The starting design is a nanobody that sits against loops and a short helix of its target, a bacterial IGFBP N-terminal domain-containing protein.

Target: MICTTVREGQDCVFMTAQGCSYNEGSCLPIIDECKGCQRCAEFASGVYCTAAPDPSLKWKNGNCNMATHIKTATETQKQKLNPIKASKRR

Starting nanobody: QVQLQESGGGLVQAGGSLRLSCVASGRISSDDLMVWFRQAPGKERKFVAAIVDDYTRYAESVKGRFTISRDNAKNTVHLQMNSLKPEDTAVYYCHSYNEYYLEGYWGKGTQVTVSS

Modelled complex:
Amino acid sequence: MICTTVREGQDCVFMTAQGCSYNEGSCLPIIDECKGCQRCAEFASGVYCTAAPDPSLKWKNGNCNMATHIKTATETQKQKLNPIKASKRR
Amino acid sequence: QVQLQESGGGLVQAGGSLRLSCVASGRISSDDLMVWFRQAPGKERKFVAAIVDDYTRYAESVKGRFTISRDNAKNTVHLQMNSLKPEDTAVYYCHSYNEYYLEGYWGKGTQVTVSS
């Protein structure tokens, strides 16, 4: 059903005729780890993920499996060719 | 295609405990959002708890009393319900949501009845 709460206009399995059924009546906004992901969308009430209704749950055990902005799998042709030392923060 | 089967419901006195199970027969990833909902007679379906991997979210009405957990090896999600109250009486539904395909699947539900 089409969302009438925080992601107005997006089709959602949790939307009902009585309102959003997720959590306390809405999806939750993105967290900082989500910034740069193509799934982030701006709405009147904030920035939300178009896929995950509860983004913070996706990042607790490492990277969100839906993220499009994590560069660990692919280098672009514009990146430096020098070796980059991995750290436990990367 | 995911099929969900809940079990563990029944009749219990107020203050008692029940443990619900939801077994999935199909492709469920630990990255999928698993949710318990409940529906009291004549009322809307209400959110109870959600889990992705080990991380959880609870409705305010059940915090401290209910615990959602998962057993990835058995493709099962549990809801431990303690300190049960008559207002917890409902059919409890397991729901699996695949965030990549934006698809949700429902179990058939299990009845929980809490007598005062």
């Amino acid at each position: 059903m089409i969302c009438t709460t925080v992601r107005e206009g997006q089709d959602c399995v949790f939307m009902t005729a009585q309102g959003c059924s997720y959590n306390e009546g809405s999806c939750l906004p993105i967290i900082d780890e989500c910034k740069g992901c193509q799934r982030c969308a701006e709405f009147a009430s904030g920035v939300y993920c178009t896929a995950a209704p509860d983004p913070s749950l996706k990042w607790k055990n490492g990277n969100c499996n839906m993220a499009t902005h994590i560069k660990t799998a692919t280098e672009t042709q514009k990146q430096k060719l020098n070796p980059i030392k991995a750290s436990k923060r990367r | 295609q995911v099929q969900l089967q809940e079990s563990g419901g029944g009749l219990v006195q107020a203050g008692g405990s029940l443990r619900l199970s939801c077994v999935a027969s199909g492709r469920i990833s630990s990255d999928d959002l698993m949710v318990w909902f409940r529906q009291a007679p004549g009322k809307e379906r209400k959110f109870v708890a959600a889990i992705v991997d080990d991380y959880t979210r609870y409705a305010e009405s059940v915090k401290g009393r209910f615990t959602i957990s998962r057993d990835n090896a058995k493709n099962t999600v549990h809801l431990q319900m303690n300190s049960l109250k008559p207002e917890d009486t409902a059919v409890y539904y397991c729901h699996s949501y695949n965030e990549y395909y934006l698809e949700g699947y429902w179990g058939k539900g299990t009845q929980v009845t809490v007598s005062s």

Every structure and outcome here is a model's prediction, and experiments might disagree. Residues are numbered sequentially along each chain, without an antibody numbering scheme.

The nanobody's CDR1 reaches from the target's F14 and Y22 to K58 and N65, CDR2 lies along the helix at S56 to K58, and CDR3 covers V13, F14, A51 to P53 and M66. Framework residues F37 and F47 add contacts around the target's S21 to N23. All mutations are in the nanobody, and each round builds on the best design so far, the current lead.

What does L33->F do in CDR1, where the leucine touches the target's F14, Y22 and P53?

Result: Predicted affinity is higher, and this becomes the current lead. F33 keeps the target's P53 and trades the other partners for A52, D54 and K58. A broad ring probably suits the proline and the lysine's hydrocarbon stem.

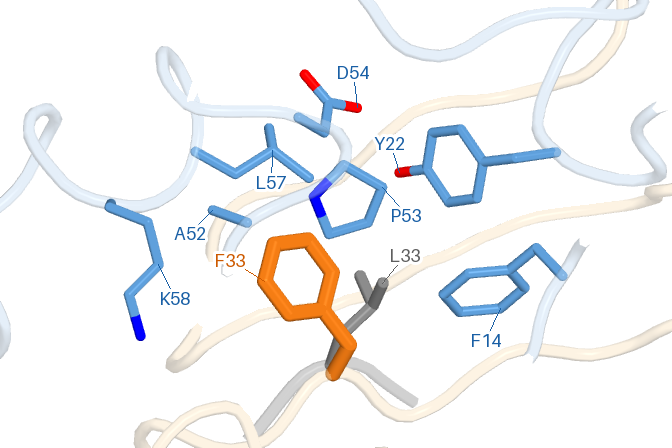
L33->F near the target's F14, Y22, P53 and K58, with the old side chain gray, the new one orange and target residues blue. The close-ups each come from a single predicted structure, whose polar contacts are dashed; the text counts only contacts that most of the models share.

How about D31->N/H95->S? In CDR1, D31 touches the target's N65 and hydrogen-bonds through its backbone to K58, while H95 in CDR3 rests on F14.

Result: The pair scores far below the current lead. N31 preserves both contacts, but S95 only grazes the target's F14. Losing the histidine ring may be the cost, though neither mutation is tried alone.

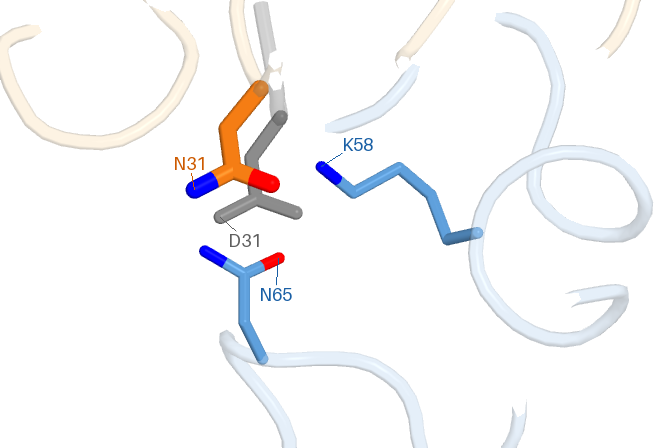
D31->N beside the target's K58 and N65.

Can R57->K keep CDR2 in place? The arginine contacts the target's N23 and L28, forms a salt bridge with D54 and hydrogen-bonds to S56.

Result: The variant is a much poorer predicted binder. Lysine retains the salt bridge and the target's N23, but loses L28 and S56. Charge alone seems insufficient: arginine's flat guanidinium group can serve several partners at once.

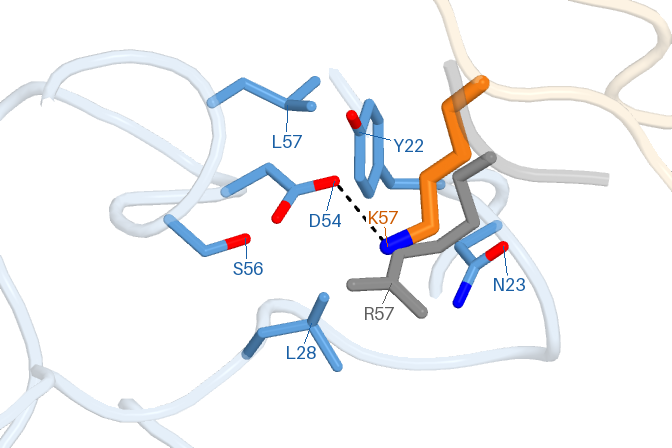
R57->K among the target's N23, L28, D54 and S56.

What follows from Y97->V in CDR3? The tyrosine lies against the target's V13, F14, A51 and P53, and hydrogen-bonds to the A51 backbone.

Result: Predicted affinity falls sharply. The nanobody shifts, and valine merely brushes the target's A51. It is probably too short to span this patch, and its side chain cannot hydrogen-bond.

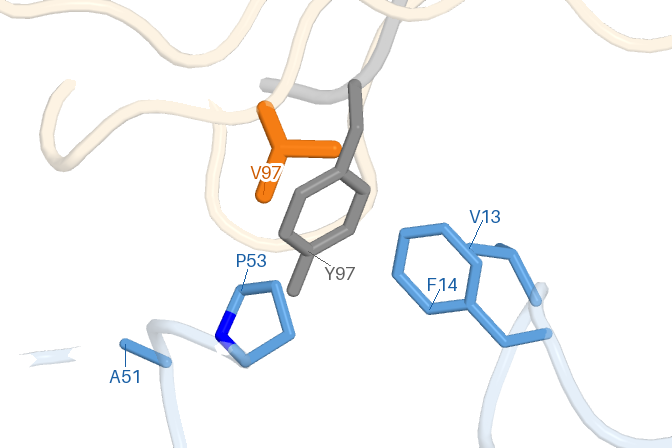
Y97->V with the target's V13, F14, A51 and P53.

Where does Y58->P/L102->Y take us? Y58 in CDR2 skims the target's N23, and L102 in CDR3 touches A51.

Result: The pair is predicted to be tolerated, scoring about level with the current lead, which stays. P58 has no lasting contact, and Y102 still meets the target's A51. Both positions appear peripheral, although opposing effects could cancel.

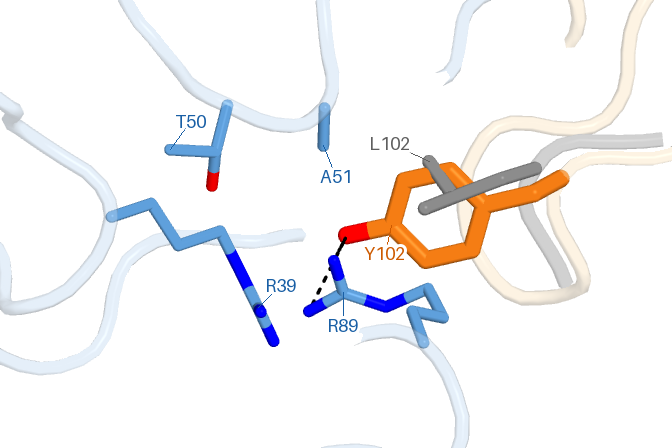
L102->Y near the target's T50 and A51.

What if the tyrosine spanning the target's V13, F14, A51 and P53 becomes arginine, Y97->R?

Result: This is predicted to be very damaging. The pose moves, leaving R97 in only faint contact with the target's V13, T50, A51 and M66. A flexible, charged chain likely fits this largely nonpolar patch poorly.

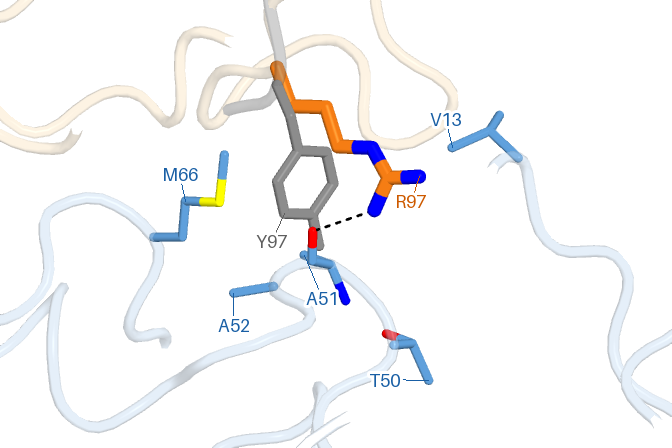
Y97->R in an overlay with the target's V13, T50, A51 and M66.

How does F33->D fare, replacing the ring that lies on the target's A52, P53, D54 and K58?

Result: It scores far below the current lead, and no reliable binding arrangement emerges. Aspartate could in principle pair with the target's K58, but it removes nonpolar surface and would bring negative charge near D54, either of which may explain the drop.

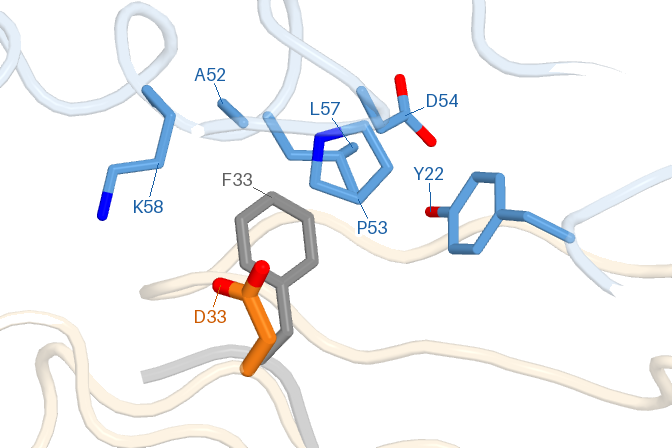
F33->D overlaid on the current lead's pose, near the target's P53, D54 and K58.

What happens with A50->M in CDR2, where alanine sits against the target's Y22?

Result: Predicted affinity is much lower, and the complex cannot be placed with confidence. The alanine presumably marks a close approach, with too little room for methionine.

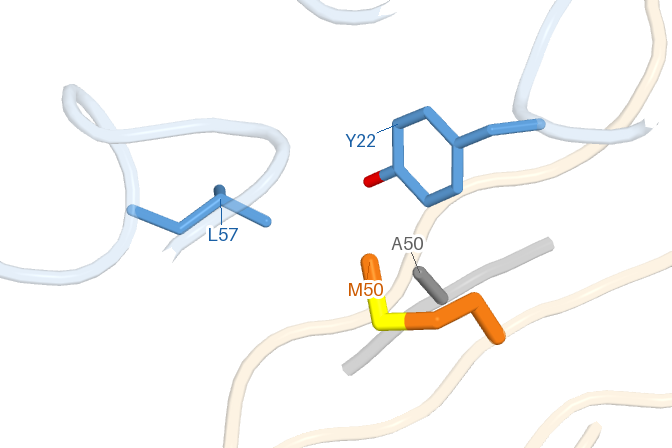
A50->M beside the target's Y22 and L57.

And Y55->E/E99->L? Y55 in CDR2 touches the target's K60 and N61. E99 in CDR3 contacts A51, A52 and M66 and forms a salt bridge with K58.

Result: The variant is a poorer predicted binder. E55 meets the target's L57 and K60, while L99 keeps A52, K58 and M66. The nanobody's D31 takes over the salt bridge, perhaps an incomplete substitute, but the two mutations' effects cannot be separated.

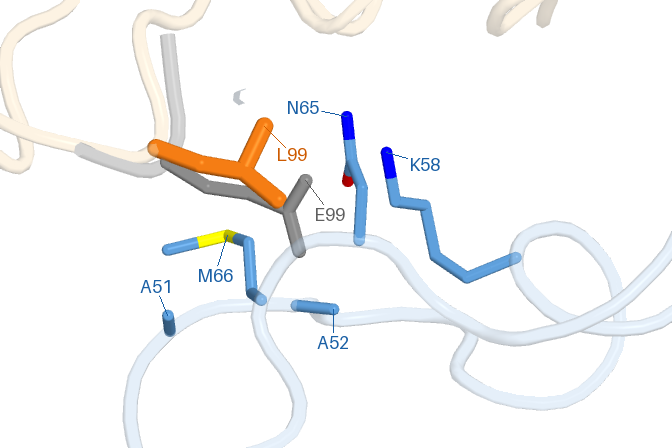
E99->L among the target's A51, A52, K58 and M66.

What about D31->H/E99->Y? D31 meets the target's K58 and N65, and E99 pairs with K58 while touching A51, A52 and M66.

Result: The pair scores far below the current lead. Both new residues keep the same neighbours, but position 99 loses its salt bridge, and the nanobody's D53 pairs with the target's K58 instead. Removing two acids near that lysine is a plausible cause.

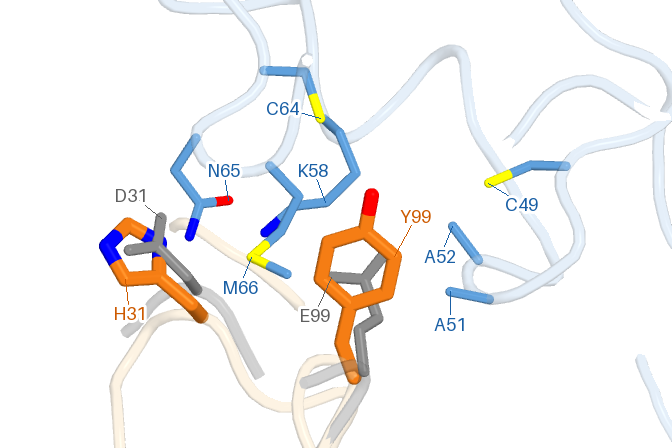
E99->Y and D31->H around the target's A51, K58, N65 and M66.

Does T56->A matter, given that this CDR2 threonine only grazes the target's L57?

Result: It is predicted to be advantageous and joins F33 in the current lead. Alanine touches the target's L57 just as lightly, while the nanobody's V52 regains contact with K58. The loop may settle better, though the contacts explain little.

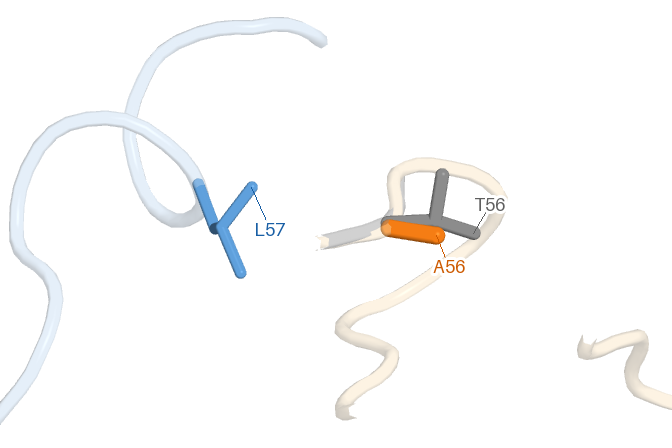
T56->A next to the target's L57.

What comes of R57->Y/Y97->F? R57 engages the target's N23, L28, D54 and S56, while Y97 covers V13, F14 and P53 and hydrogen-bonds to A51.

Result: Predicted affinity drops steeply, with no trustworthy pose. The pair removes both the arginine's charge and the hydroxyl at position 97, so we cannot tell whether phenylalanine alone would serve.

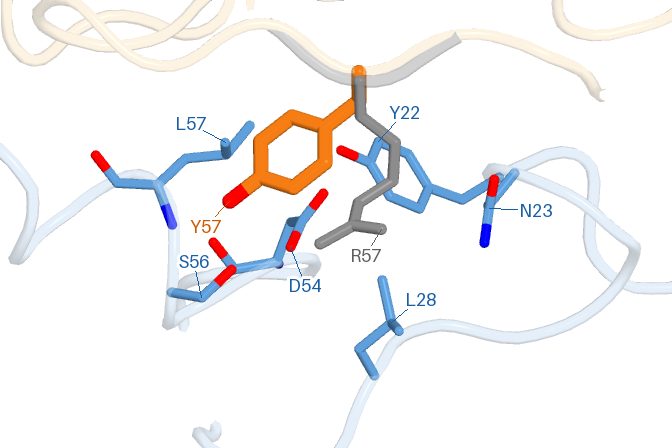
R57->Y overlaid on the current lead's pose, near the target's N23, L28, D54 and S56.

How does R57->H affect the arginine's site among the target's N23, L28, D54 and S56?

Result: This is a far poorer predicted binder. In a shifted pose, histidine touches the target's Y22 and hydrogen-bonds to N23. Shorter and mostly neutral, it apparently cannot reproduce arginine's links to D54 and S56.

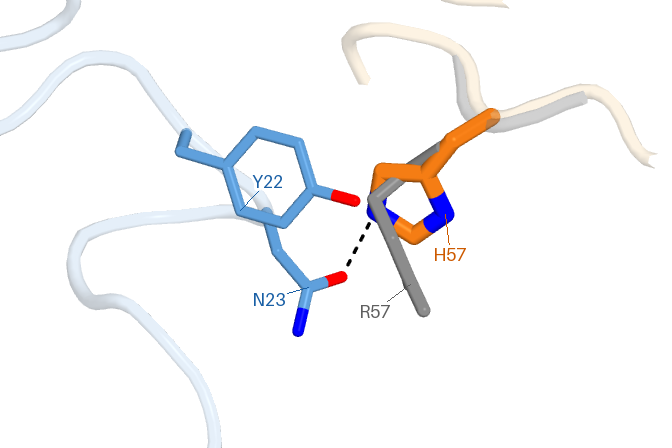
R57->H in an overlay with the target's Y22 and N23.

What is the effect of Y100->F, which takes the hydroxyl off a CDR3 ring resting on the target's M66?

Result: The mutation is predicted to be strongly damaging. The ring still touches the target's M66, though the nanobody's V52 loses K58. The hydroxyl seems to matter, but the contacts do not show why.

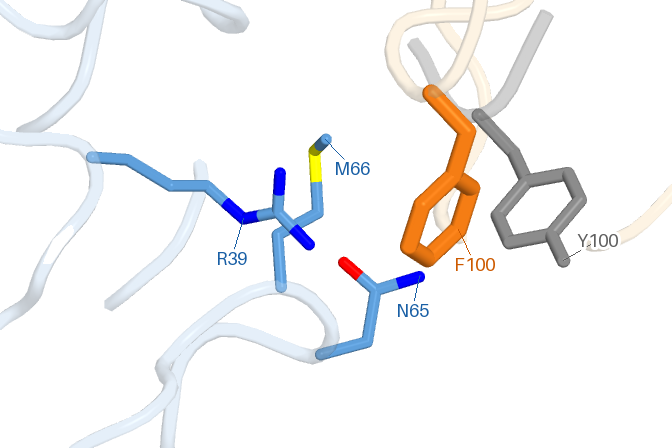
Y100->F near the target's R39, N65 and M66.

What about Y55->L, at the tyrosine touching the target's K60 and N61?

Result: Predicted affinity is essentially unchanged, and the current lead stays. Leucine contacts the target's L57 and K60, and the nanobody's D53 gains a salt bridge to K60. The aromatic ring appears dispensable here.

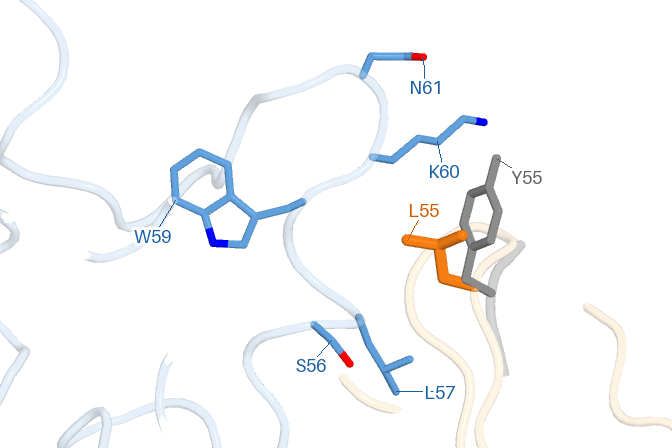
Y55->L beside the target's L57, K60 and N61.

How does S29->V/Y55->A turn out? S29 in CDR1 has no persistent target contact, and Y55 lies against the target's K60 and N61.

Result: The pair scores above the current lead, and both mutations are carried forward. V29 remains out of contact, A55 meets the target's L57 and K60, and the nanobody's V35 picks up F14 as D31 lets go. A small residue may fit more easily beside the helix, but either mutation could be responsible.

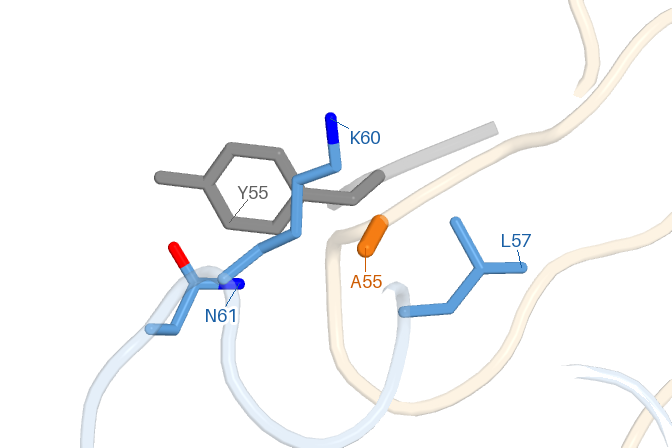
Y55->A with the target's L57, K60 and N61.

What does Y97->M do to the site where tyrosine covers the target's V13, F14 and P53 and hydrogen-bonds to A51?

Result: Predicted affinity is far lower. The pose shifts, and methionine retains only the target's F14 and P53. As with valine and arginine, the likely shortfall is a rigid ring with a well-placed hydroxyl.

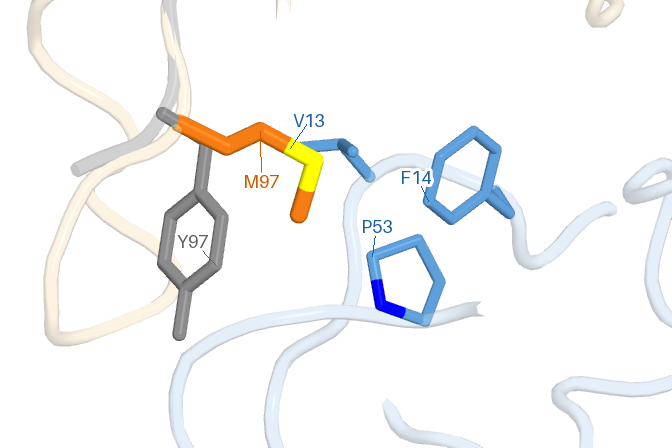
Y97->M in an overlay with the target's V13, F14 and P53.

The best design overall carries S29->V/L33->F/Y55->A/T56->A. It is a much better predicted binder than the start, with a confidently modelled interface.

Final nanobody: QVQLQESGGGLVQAGGSLRLSCVASGRIVSDDFMVWFRQAPGKERKFVAAIVDDAARYAESVKGRFTISRDNAKNTVHLQMNSLKPEDTAVYYCHSYNEYYLEGYWGKGTQVTVSS

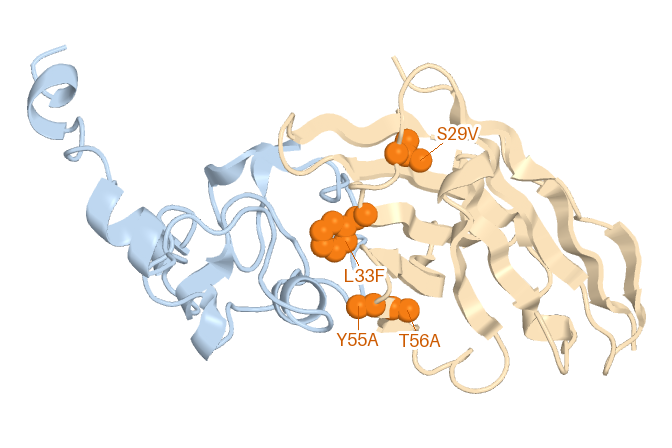
The final complex, with the target pale blue, the nanobody pale orange and side chains that differ from the start as orange spheres.

So what does this target want? The predictions favor arginine at nanobody position 57, linking the target's D54 and S56, and tyrosine at 97, covering V13, F14 and P53 while hydrogen-bonding to the A51 backbone. They also favor phenylalanine at 33 against the target's P53 and K58, tyrosine at 100 by M66, and a small residue at 50 against Y22. On weaker evidence from paired mutations, they support keeping H95 on the target's F14 and E99 paired with K58.

Alanine suits the nanobody at 56 and works at 55 alongside V29, while 58 and 102 appear permissive. The predictions argue against an acid at 33, bulk at 50, and replacing R57, Y97 or Y100, since even swaps as conservative as R57->K and Y100->F carry a large predicted cost.